Engineer: The target is an Rrf2 family transcriptional regulator from Bacillota.

Target sequence: MKYSKATNYALHTMVYLANLPAEKSVGVKELASKQNVSPTYLSKVLTMLVKAGFVESITGVNGGYKLAKPANDISFLDVIQAIEGKTAFFHCDPKNHSESKPHCLIGEVMGNAEQEMENYLSKQTIGSIVVETEKHHH

Starting binder sequence: SPAEENSAYNRMLLSFIRRLIEAYEQWKNGVDLGLTEEQKALLTKKYREMMAAERPIEVALSMDQEEIEILDQVLEKFDAANQ

Predicted structure:
């Protein structure tokens, strides 16, 4: 259960956008600078977030990116799944199921752990971390 | 429309695609861009994928970080040659 670098950049981007005043947007160069990543690569991540409906792309002089919906309506799991997909990372190997009880039990333990992690992440919103971040910034 | 495409998609990613196409075409028309063999191979592969795709932006969306960084280096050399 290891998430990609794109997921980490997506989560940091969502939190950064959630810390902006409601009417503000920010360009990809500023976002990429904050994360020490190429603007081109972060543009890919931003496009994925736009396609998922979490981020809005705005054109014009004051253009850039902002959240497309309230930060408290976007869970960590929502963002992770937009990047990684919804496929489970662990499952019991059917070939070994009838031959090895320990393999099925291991699969059950690992699957339960994955589900508990997803349950937790589905209850954590981008908005919940914004409150903590603001405290630490002042 | 082109304005709506810029607003609906990442402007930098669309520029990246357009400049890669230009770089490939200049290189194939004899401009020496100073590309490494790795840069030539990846540029050629992605050019072919973009030309075959219904929407070339989907090719860019499928690239990983290493591929994008290599092609950013291609575009740095392209910019230098066309300055």

Analyst: All the structures and binding outcomes here are computed rather than measured.

Engineer: Round 1 gives the starting binder p.Arg11His, p.Met63Asp and p.Gln65Tyr. What happens?

Analyst: It is predicted to bind worse, so the start remains the working design. Neither version can be placed reliably on the target, leaving no contacts to explain the difference.

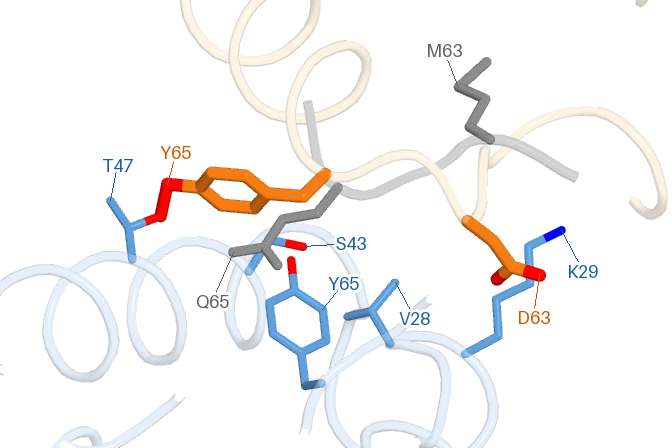
Substitutions p.Gln65Tyr and p.Met63Asp with target Val28, Ser43 and Tyr65, the old binder overlaid on the new pose (old side chains gray, new orange, target residues blue). Here and below, any dashes link polar atoms that lie close in one sampled model; the discussion ignores those that don't recur across predictions.

Engineer: What about p.Glu4Tyr, p.Ala8Glu and p.Tyr9Gly in round 2?

Analyst: They are expected to enhance affinity greatly, and this becomes the working design. The binder now has a defined pose. Its loop residue Tyr4 rests against target Val50 and Lys51. In helix 1, Glu8 touches target Val28 and hydrogen-bonds to its backbone, while the Gly9 backbone bonds to target Tyr65. Removing a bulky ring may let the helix approach closely, but the three substitutions share the credit.

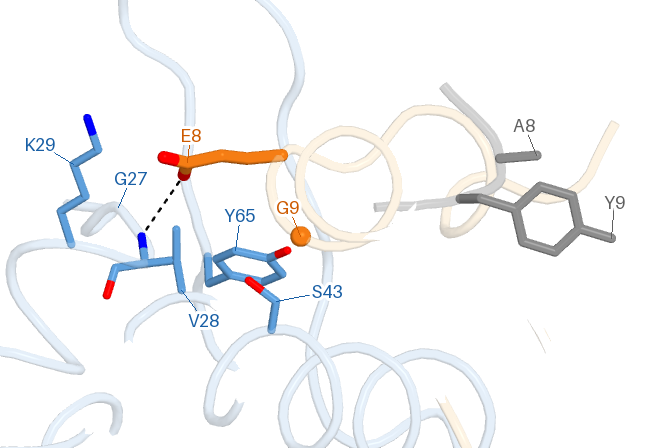
Substitutions p.Ala8Glu and p.Tyr9Gly with target Val28 and Tyr65, the old binder overlaid on the new pose.

Engineer: Round 3 tries p.Ser7Thr, p.Arg48Glu and p.Gln65Glu.

Analyst: The set is computed to be unfavorable and is dropped. Binder Thr7 keeps serine's contact with target Tyr65 and adds Val50 and Ser57. In helix 4, Glu65 retains glutamine's contacts with target Tyr9 and Tyr41 and adds a salt bridge to Lys5. Binder position 48 stays off the interface, so the contacts do not explain the decline.

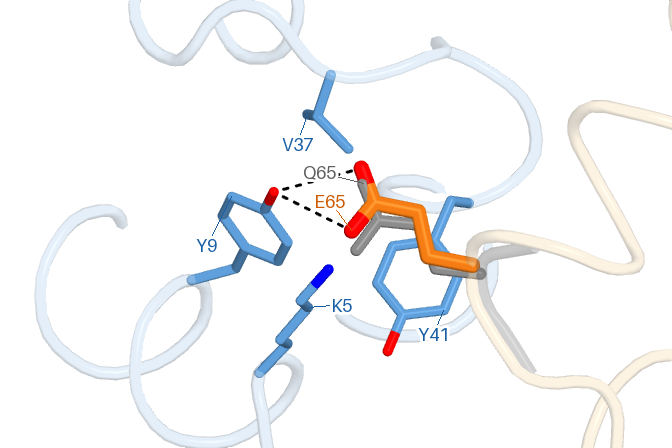
Substitution p.Gln65Glu with target Lys5, Tyr9 and Tyr41.

Engineer: And round 4, with p.Glu8Tyr and p.Gly9Ser?

Analyst: This is expected to be a much weaker binder. Its Tyr8 gives up glutamate's bond to target Val28, meeting Ser57 and Tyr65 instead. Binder Ser9 adds hydrogen bonds to target Thr47, but binder Ser7, Met12 and Leu13 lose their respective contacts with target Tyr65, Pro39 and Ser43. The larger side chains may shift helix 1.

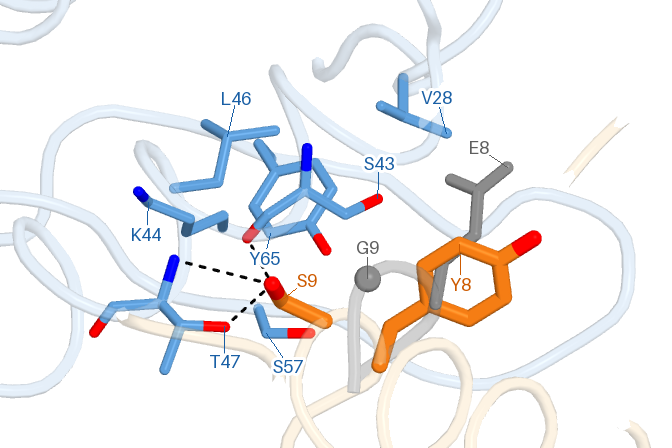
Substitutions p.Gly9Ser and p.Glu8Tyr with target Val28, Thr47, Ser57 and Tyr65.

Engineer: Round 5 pairs p.Met12Val with p.Glu69Asn.

Analyst: Predicted binding is about the same, so the working design stands. Binder Met12 spans target Val28, Pro39 and Ser43, whereas the shorter valine reaches only Ser43, apparently at little cost. Binder position 69 just grazes target Ser38 either way.

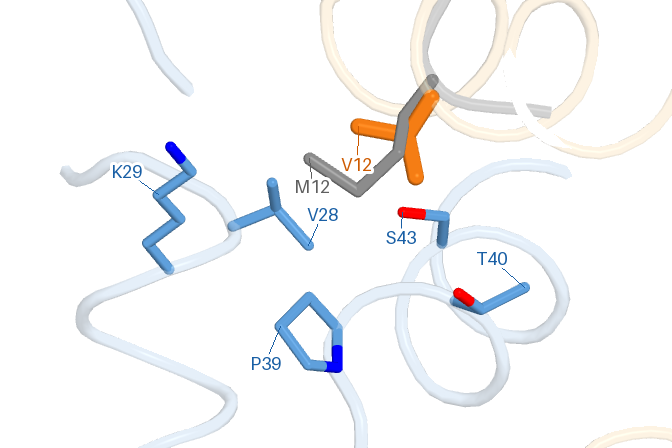
Substitution p.Met12Val with target Val28, Pro39 and Ser43.

Engineer: How do p.Gly9Glu and p.Glu69His fare in round 6?

Analyst: They are predicted to diminish binding sharply. Binder Glu9 puts a side chain against target Ser43, Thr47 and Tyr65, hydrogen-bonding to Ser57 and Tyr65. Meanwhile binder Tyr4 leaves target Val50 and Lys51, and binder Ser7 leaves target Tyr65. Making room for glutamate may pry that loop away. Binder His69 has no lasting contact.

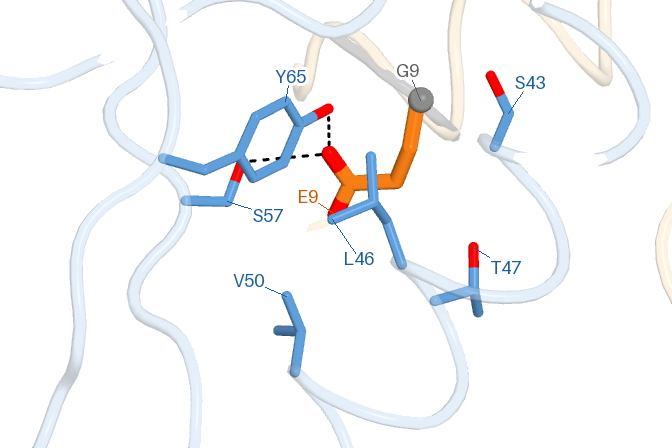
Substitution p.Gly9Glu with target Ser43, Thr47, Ser57 and Tyr65.

Engineer: Round 7 brings p.Val31Ala, p.Met50Phe and p.Gln65Glu.

Analyst: Expected affinity is essentially unchanged, and none is kept. Binder positions 31 and 50 lie outside the interface. Glu65 again pairs with target Lys5, while binder Met12 loses target Ser43. The added salt bridge brings no evident net benefit.

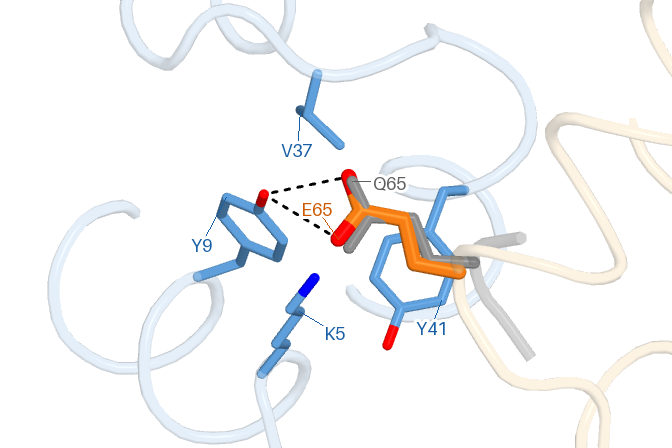
Substitution p.Gln65Glu with target Lys5, Tyr9 and Tyr41.

Engineer: What do p.Leu61Tyr and p.Met63Gln do in round 8?

Analyst: They are expected to reduce affinity. Both positions keep their backbone hydrogen bonds to target Lys44. In helix 3, however, Leu61 lay against target Lys44 and Thr47, and tyrosine retains only the Thr47 packing. Leucine may better suit the lysine's hydrocarbon stem, though the loop substitution at 63 could also matter.

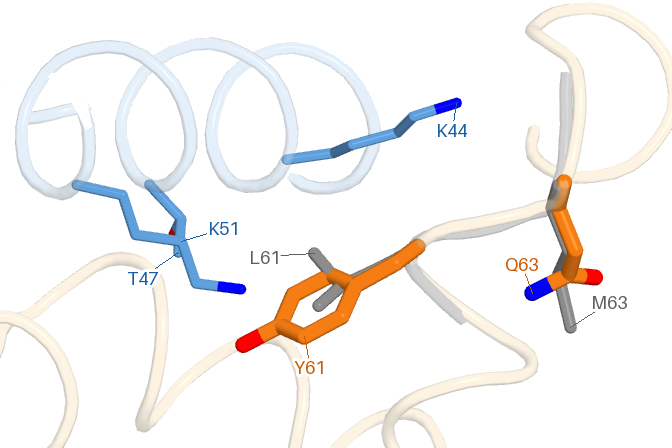
Substitutions p.Leu61Tyr and p.Met63Gln with target Lys44 and Thr47.

Engineer: Round 9 combines p.Glu8Leu, p.Leu13Gln and p.Ala60Glu.

Analyst: The variant is predicted to bind far worse, and its pose is uncertain. Leucine cannot reproduce the side-chain bond from binder Glu8 to target Val28, and glutamine puts a polar group where binder Leu13 covered target Ser43 and Lys44. Either could contribute. Binder Ala60 had only brushed target Lys44.

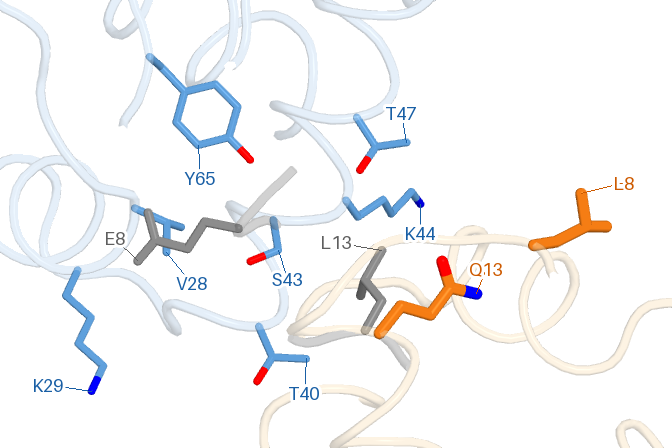
Substitutions p.Leu13Gln and p.Glu8Leu overlaid on the earlier pose, with target Val28, Ser43 and Lys44.

Engineer: And p.Arg11Tyr with p.Glu69Gln in round 10?

Analyst: That pair is computed to be unfavorable. Binder Arg11 and Glu69 skim target Thr59 and Ser38, respectively, and their replacements make no stable contact. Such faint contacts explain little.

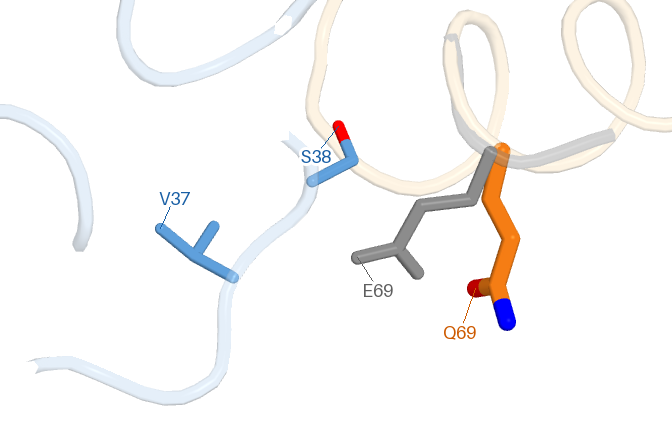
Substitution p.Glu69Gln with target Val37 and Ser38.

Engineer: Round 11 has p.Ser7Thr, p.Met12Ile and p.Ser62Lys.

Analyst: The computed effect is neutral, and the working design stays. Binder Thr7 touches target Ser57 and hydrogen-bonds to Tyr65, which serine simply leaned on. Binder Ile12 keeps target Val28 and Ser43 but loses Pro39, and binder position 62 still hardly reaches target Lys44. These conservative changes at 7 and 12 seem tolerated.

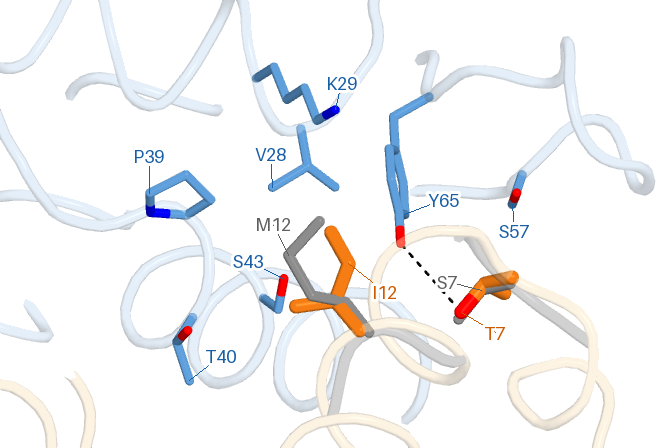
Substitutions p.Met12Ile and p.Ser7Thr with target Val28, Ser43, Ser57 and Tyr65.

Engineer: What comes of p.Met12Glu and p.Gln65Glu in round 12?

Analyst: A weaker binder is expected. Its Glu12 abandons target Val28 and Pro39 and scarcely meets Ser43, while its Glu65 again bridges to target Lys5. A carboxylate probably suits the nonpolar valine and proline poorly, although that substitution is not isolated.

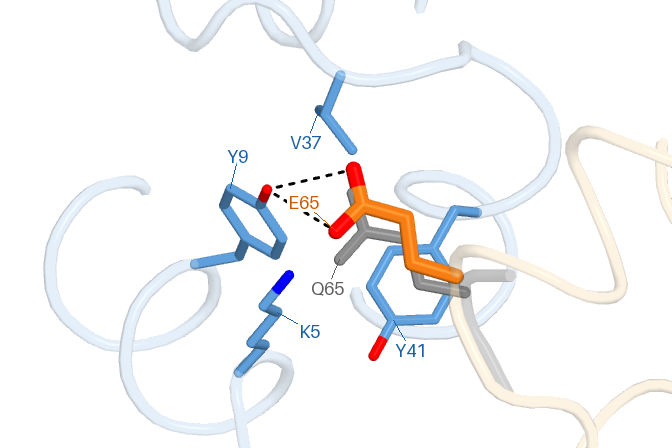
Substitution p.Gln65Glu with target Lys5, Tyr9 and Tyr41.

Engineer: Round 13 tries p.Ala3Arg, p.Leu13Lys and p.Gln65Met.

Analyst: Affinity is expected to fall steeply, and no dependable pose emerges. Binder Lys13 would bring positive charge beside target Lys44, where leucine sat, and methionine would forfeit glutamine's hydrogen bond to target Tyr9. Both are plausible causes. Binder Ala3 was only marginally touching target Ser57.

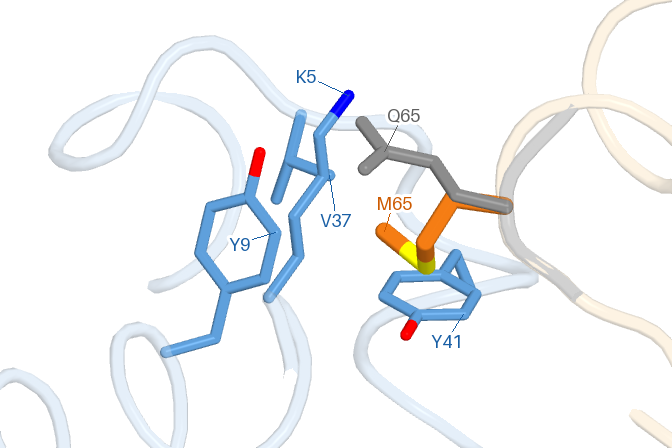
Substitution p.Gln65Met overlaid on the earlier pose, with target Tyr9 and Tyr41.

Engineer: How about p.Ser7Phe and p.Met12Leu in round 14?

Analyst: They are computed to be strongly unfavorable. Binder Phe7 trades target Tyr65 for Val50 and Ser57. Binder Leu12 keeps target Pro39 and gains Thr40 but loses Val28 and Ser43. Since valine and isoleucine were tolerated at 12, the bulky ring at 7 is a reasonable suspect, though leucine's shape may also count.

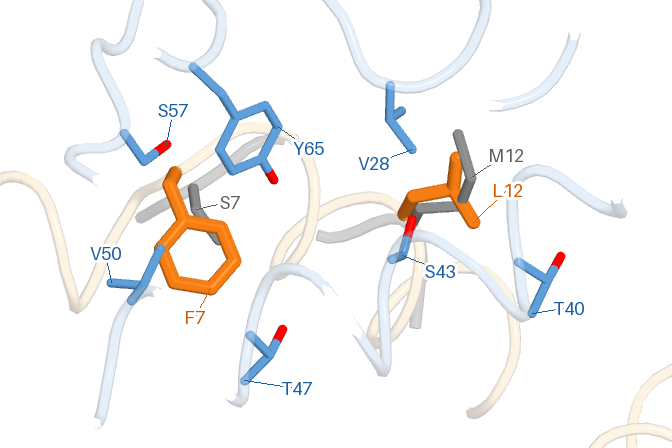
Substitutions p.Met12Leu and p.Ser7Phe with target Val28, Thr40, Val50 and Ser57.

Engineer: Round 15 introduces p.Ala3Tyr, p.Asp64Leu and p.Gln65Ile.

Analyst: Much worse binding is predicted, with no trustworthy placement. Binder Ala3 and Asp64 had only glancing contacts, with target Ser57 and Tyr41 respectively. Isoleucine cannot make the hydrogen bond from binder Gln65 to target Tyr9. Together with round 13, this hints that binder position 65 prefers a polar residue.

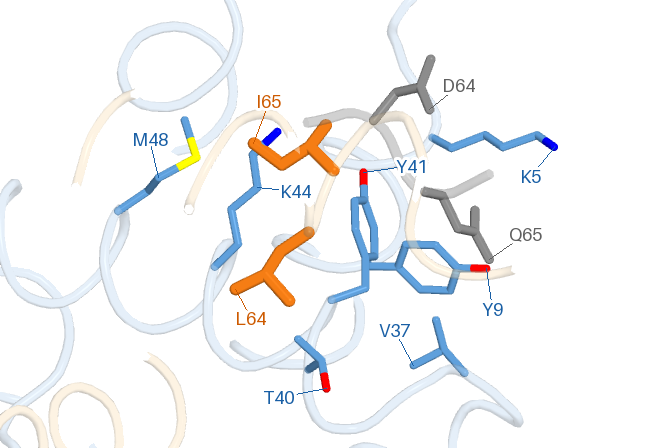
Substitutions p.Gln65Ile and p.Asp64Leu overlaid on the earlier pose, with target Tyr9 and Tyr41.

Engineer: And round 16, with p.Asn10Gly and p.Leu61Phe?

Analyst: The pair is predicted to boost binding and enters the working design. Binder Asn10 hardly touched target Thr47 and Tyr65, whereas Gly10 forms a backbone hydrogen bond to Thr47. Binder Tyr4 and Leu13 also reach that threonine, and the Glu8 backbone bonds to target Ser57, suggesting that helix 1 sits closer. Binder Phe61 shifts its packing from target Lys44 to Met48 while keeping Thr47. In exchange, binder Gln65 loses target Tyr9, and binder Met12 loses target Ser43.

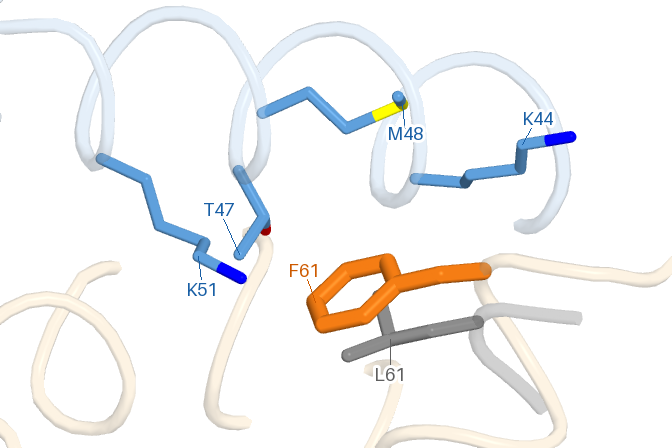
Substitution p.Leu61Phe with target Lys44, Thr47 and Met48.

Engineer: Round 17 pairs p.Gly9Ala with p.Gln65Glu.

Analyst: This is expected to reduce affinity. Binder Ala9 touches target Ser43, and binder Glu65 gains target Lys5 and Tyr9. Yet binder Tyr4 loses target Val50, and binder Glu8 loses target Ser57 and Tyr65. Even a methyl group may crowd this face of helix 1.

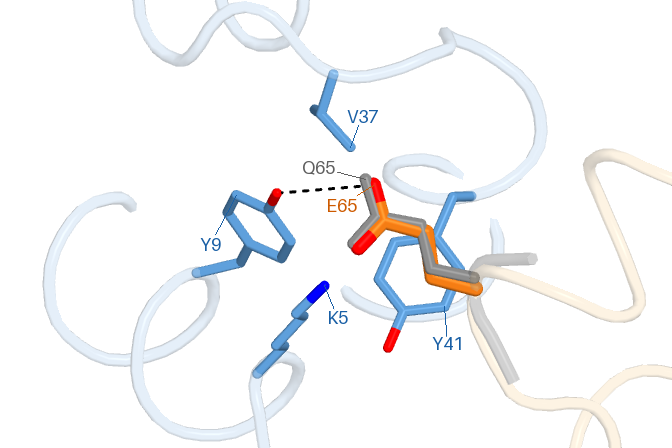
Substitution p.Gln65Glu with target Lys5, Tyr9 and Tyr41.

Engineer: What about p.Asn6Tyr, p.Gly9Leu and p.Leu13Asp in round 18?

Analyst: A far weaker binder is expected, and its pose is unresolved. Leucine probably overfills the space at binder Gly9, while aspartate removes the nonpolar side chain lying over target Ser43, Lys44 and Thr47. Binder Asn6 had no consistent contact to lose.

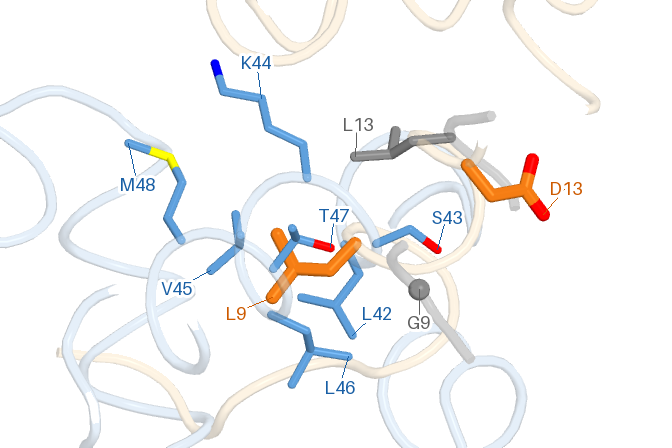
Substitutions p.Leu13Asp and p.Gly9Leu overlaid on the earlier pose, with target Ser43, Lys44 and Thr47.

Engineer: Round 19 tries p.Met50Ile and p.Phe61Leu.

Analyst: The variant is predicted to bind better and becomes the working design. Binder Leu61 rests on target Lys44 and Thr47, without phenylalanine's Met48 contact or backbone bond to Lys44. Binder Glu58 gains a salt bridge to target Lys51, and binder Glu8 reaches target Gly27. Position 50, in binder helix 2, remains off the interface, so any effect is presumably indirect. Leucine's return suggests that Gly10 drove the gain in round 16, though no variant isolates it.

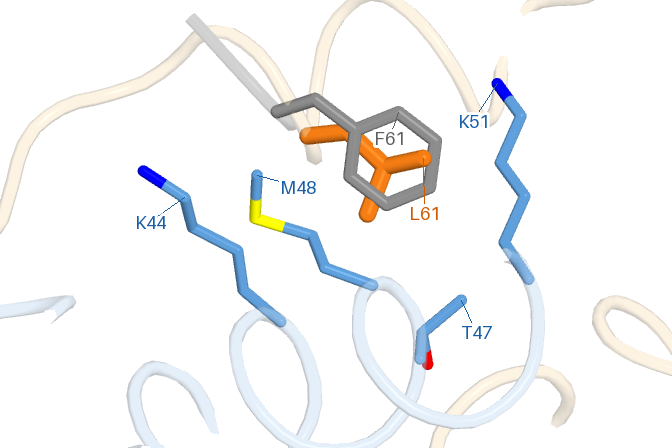
Substitution p.Phe61Leu with target Lys44, Thr47, Met48 and Lys51.

Engineer: Which design ranks highest overall?

Analyst: The one from round 19, predicted to bind far better than the start, with a confidently modelled interface. It carries p.Glu4Tyr, p.Ala8Glu, p.Tyr9Gly, p.Asn10Gly and p.Met50Ile.

Final sequence: SPAYENSEGGRMLLSFIRRLIEAYEQWKNGVDLGLTEEQKALLTKKYREIMAAERPIEVALSMDQEEIEILDQVLEKFDAANQ

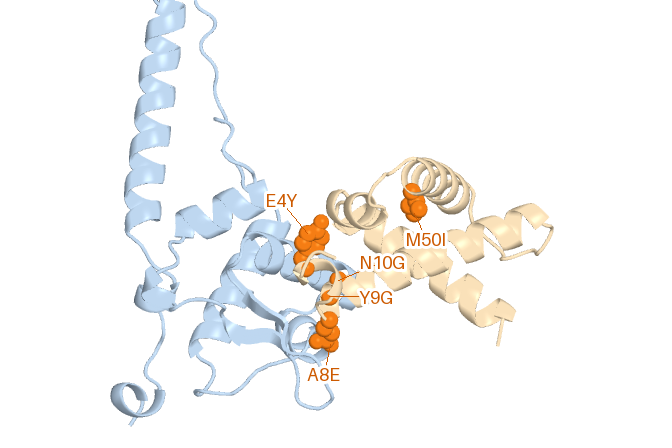
The final complex, with the target pale blue, the binder pale orange and side chains differing from the start as orange spheres.

Engineer: What does this target want from a binder?

Analyst: The predictions favor a close-fitting helix 1, with glycines at binder positions 9 and 10 whose backbones bond to target Tyr65 and Thr47. Around them, they favor tyrosine at 4 against target Val50 and Lys51, a small residue at 7, and glutamate at 8 for the backbone of target Val28. Methionine, valine or isoleucine suits 12, and leucines at 13 and 61 cover target Lys44 and Thr47.

Binder Glu58 pairs with target Lys51, and binder Gln65 rests on target Tyr41. Binder Phe16, Ile68 and Asp72 all meet target Thr40, but were never varied.

Because substitutions came in groups, these preferences are inferences. The predictions argue against any side chain at binder position 9, bulk at 7, negative charge at 12, polar or charged residues at 13 and nonpolar ones at 65. They also give no reason to chase a salt bridge to target Lys5, which never accompanies an improvement.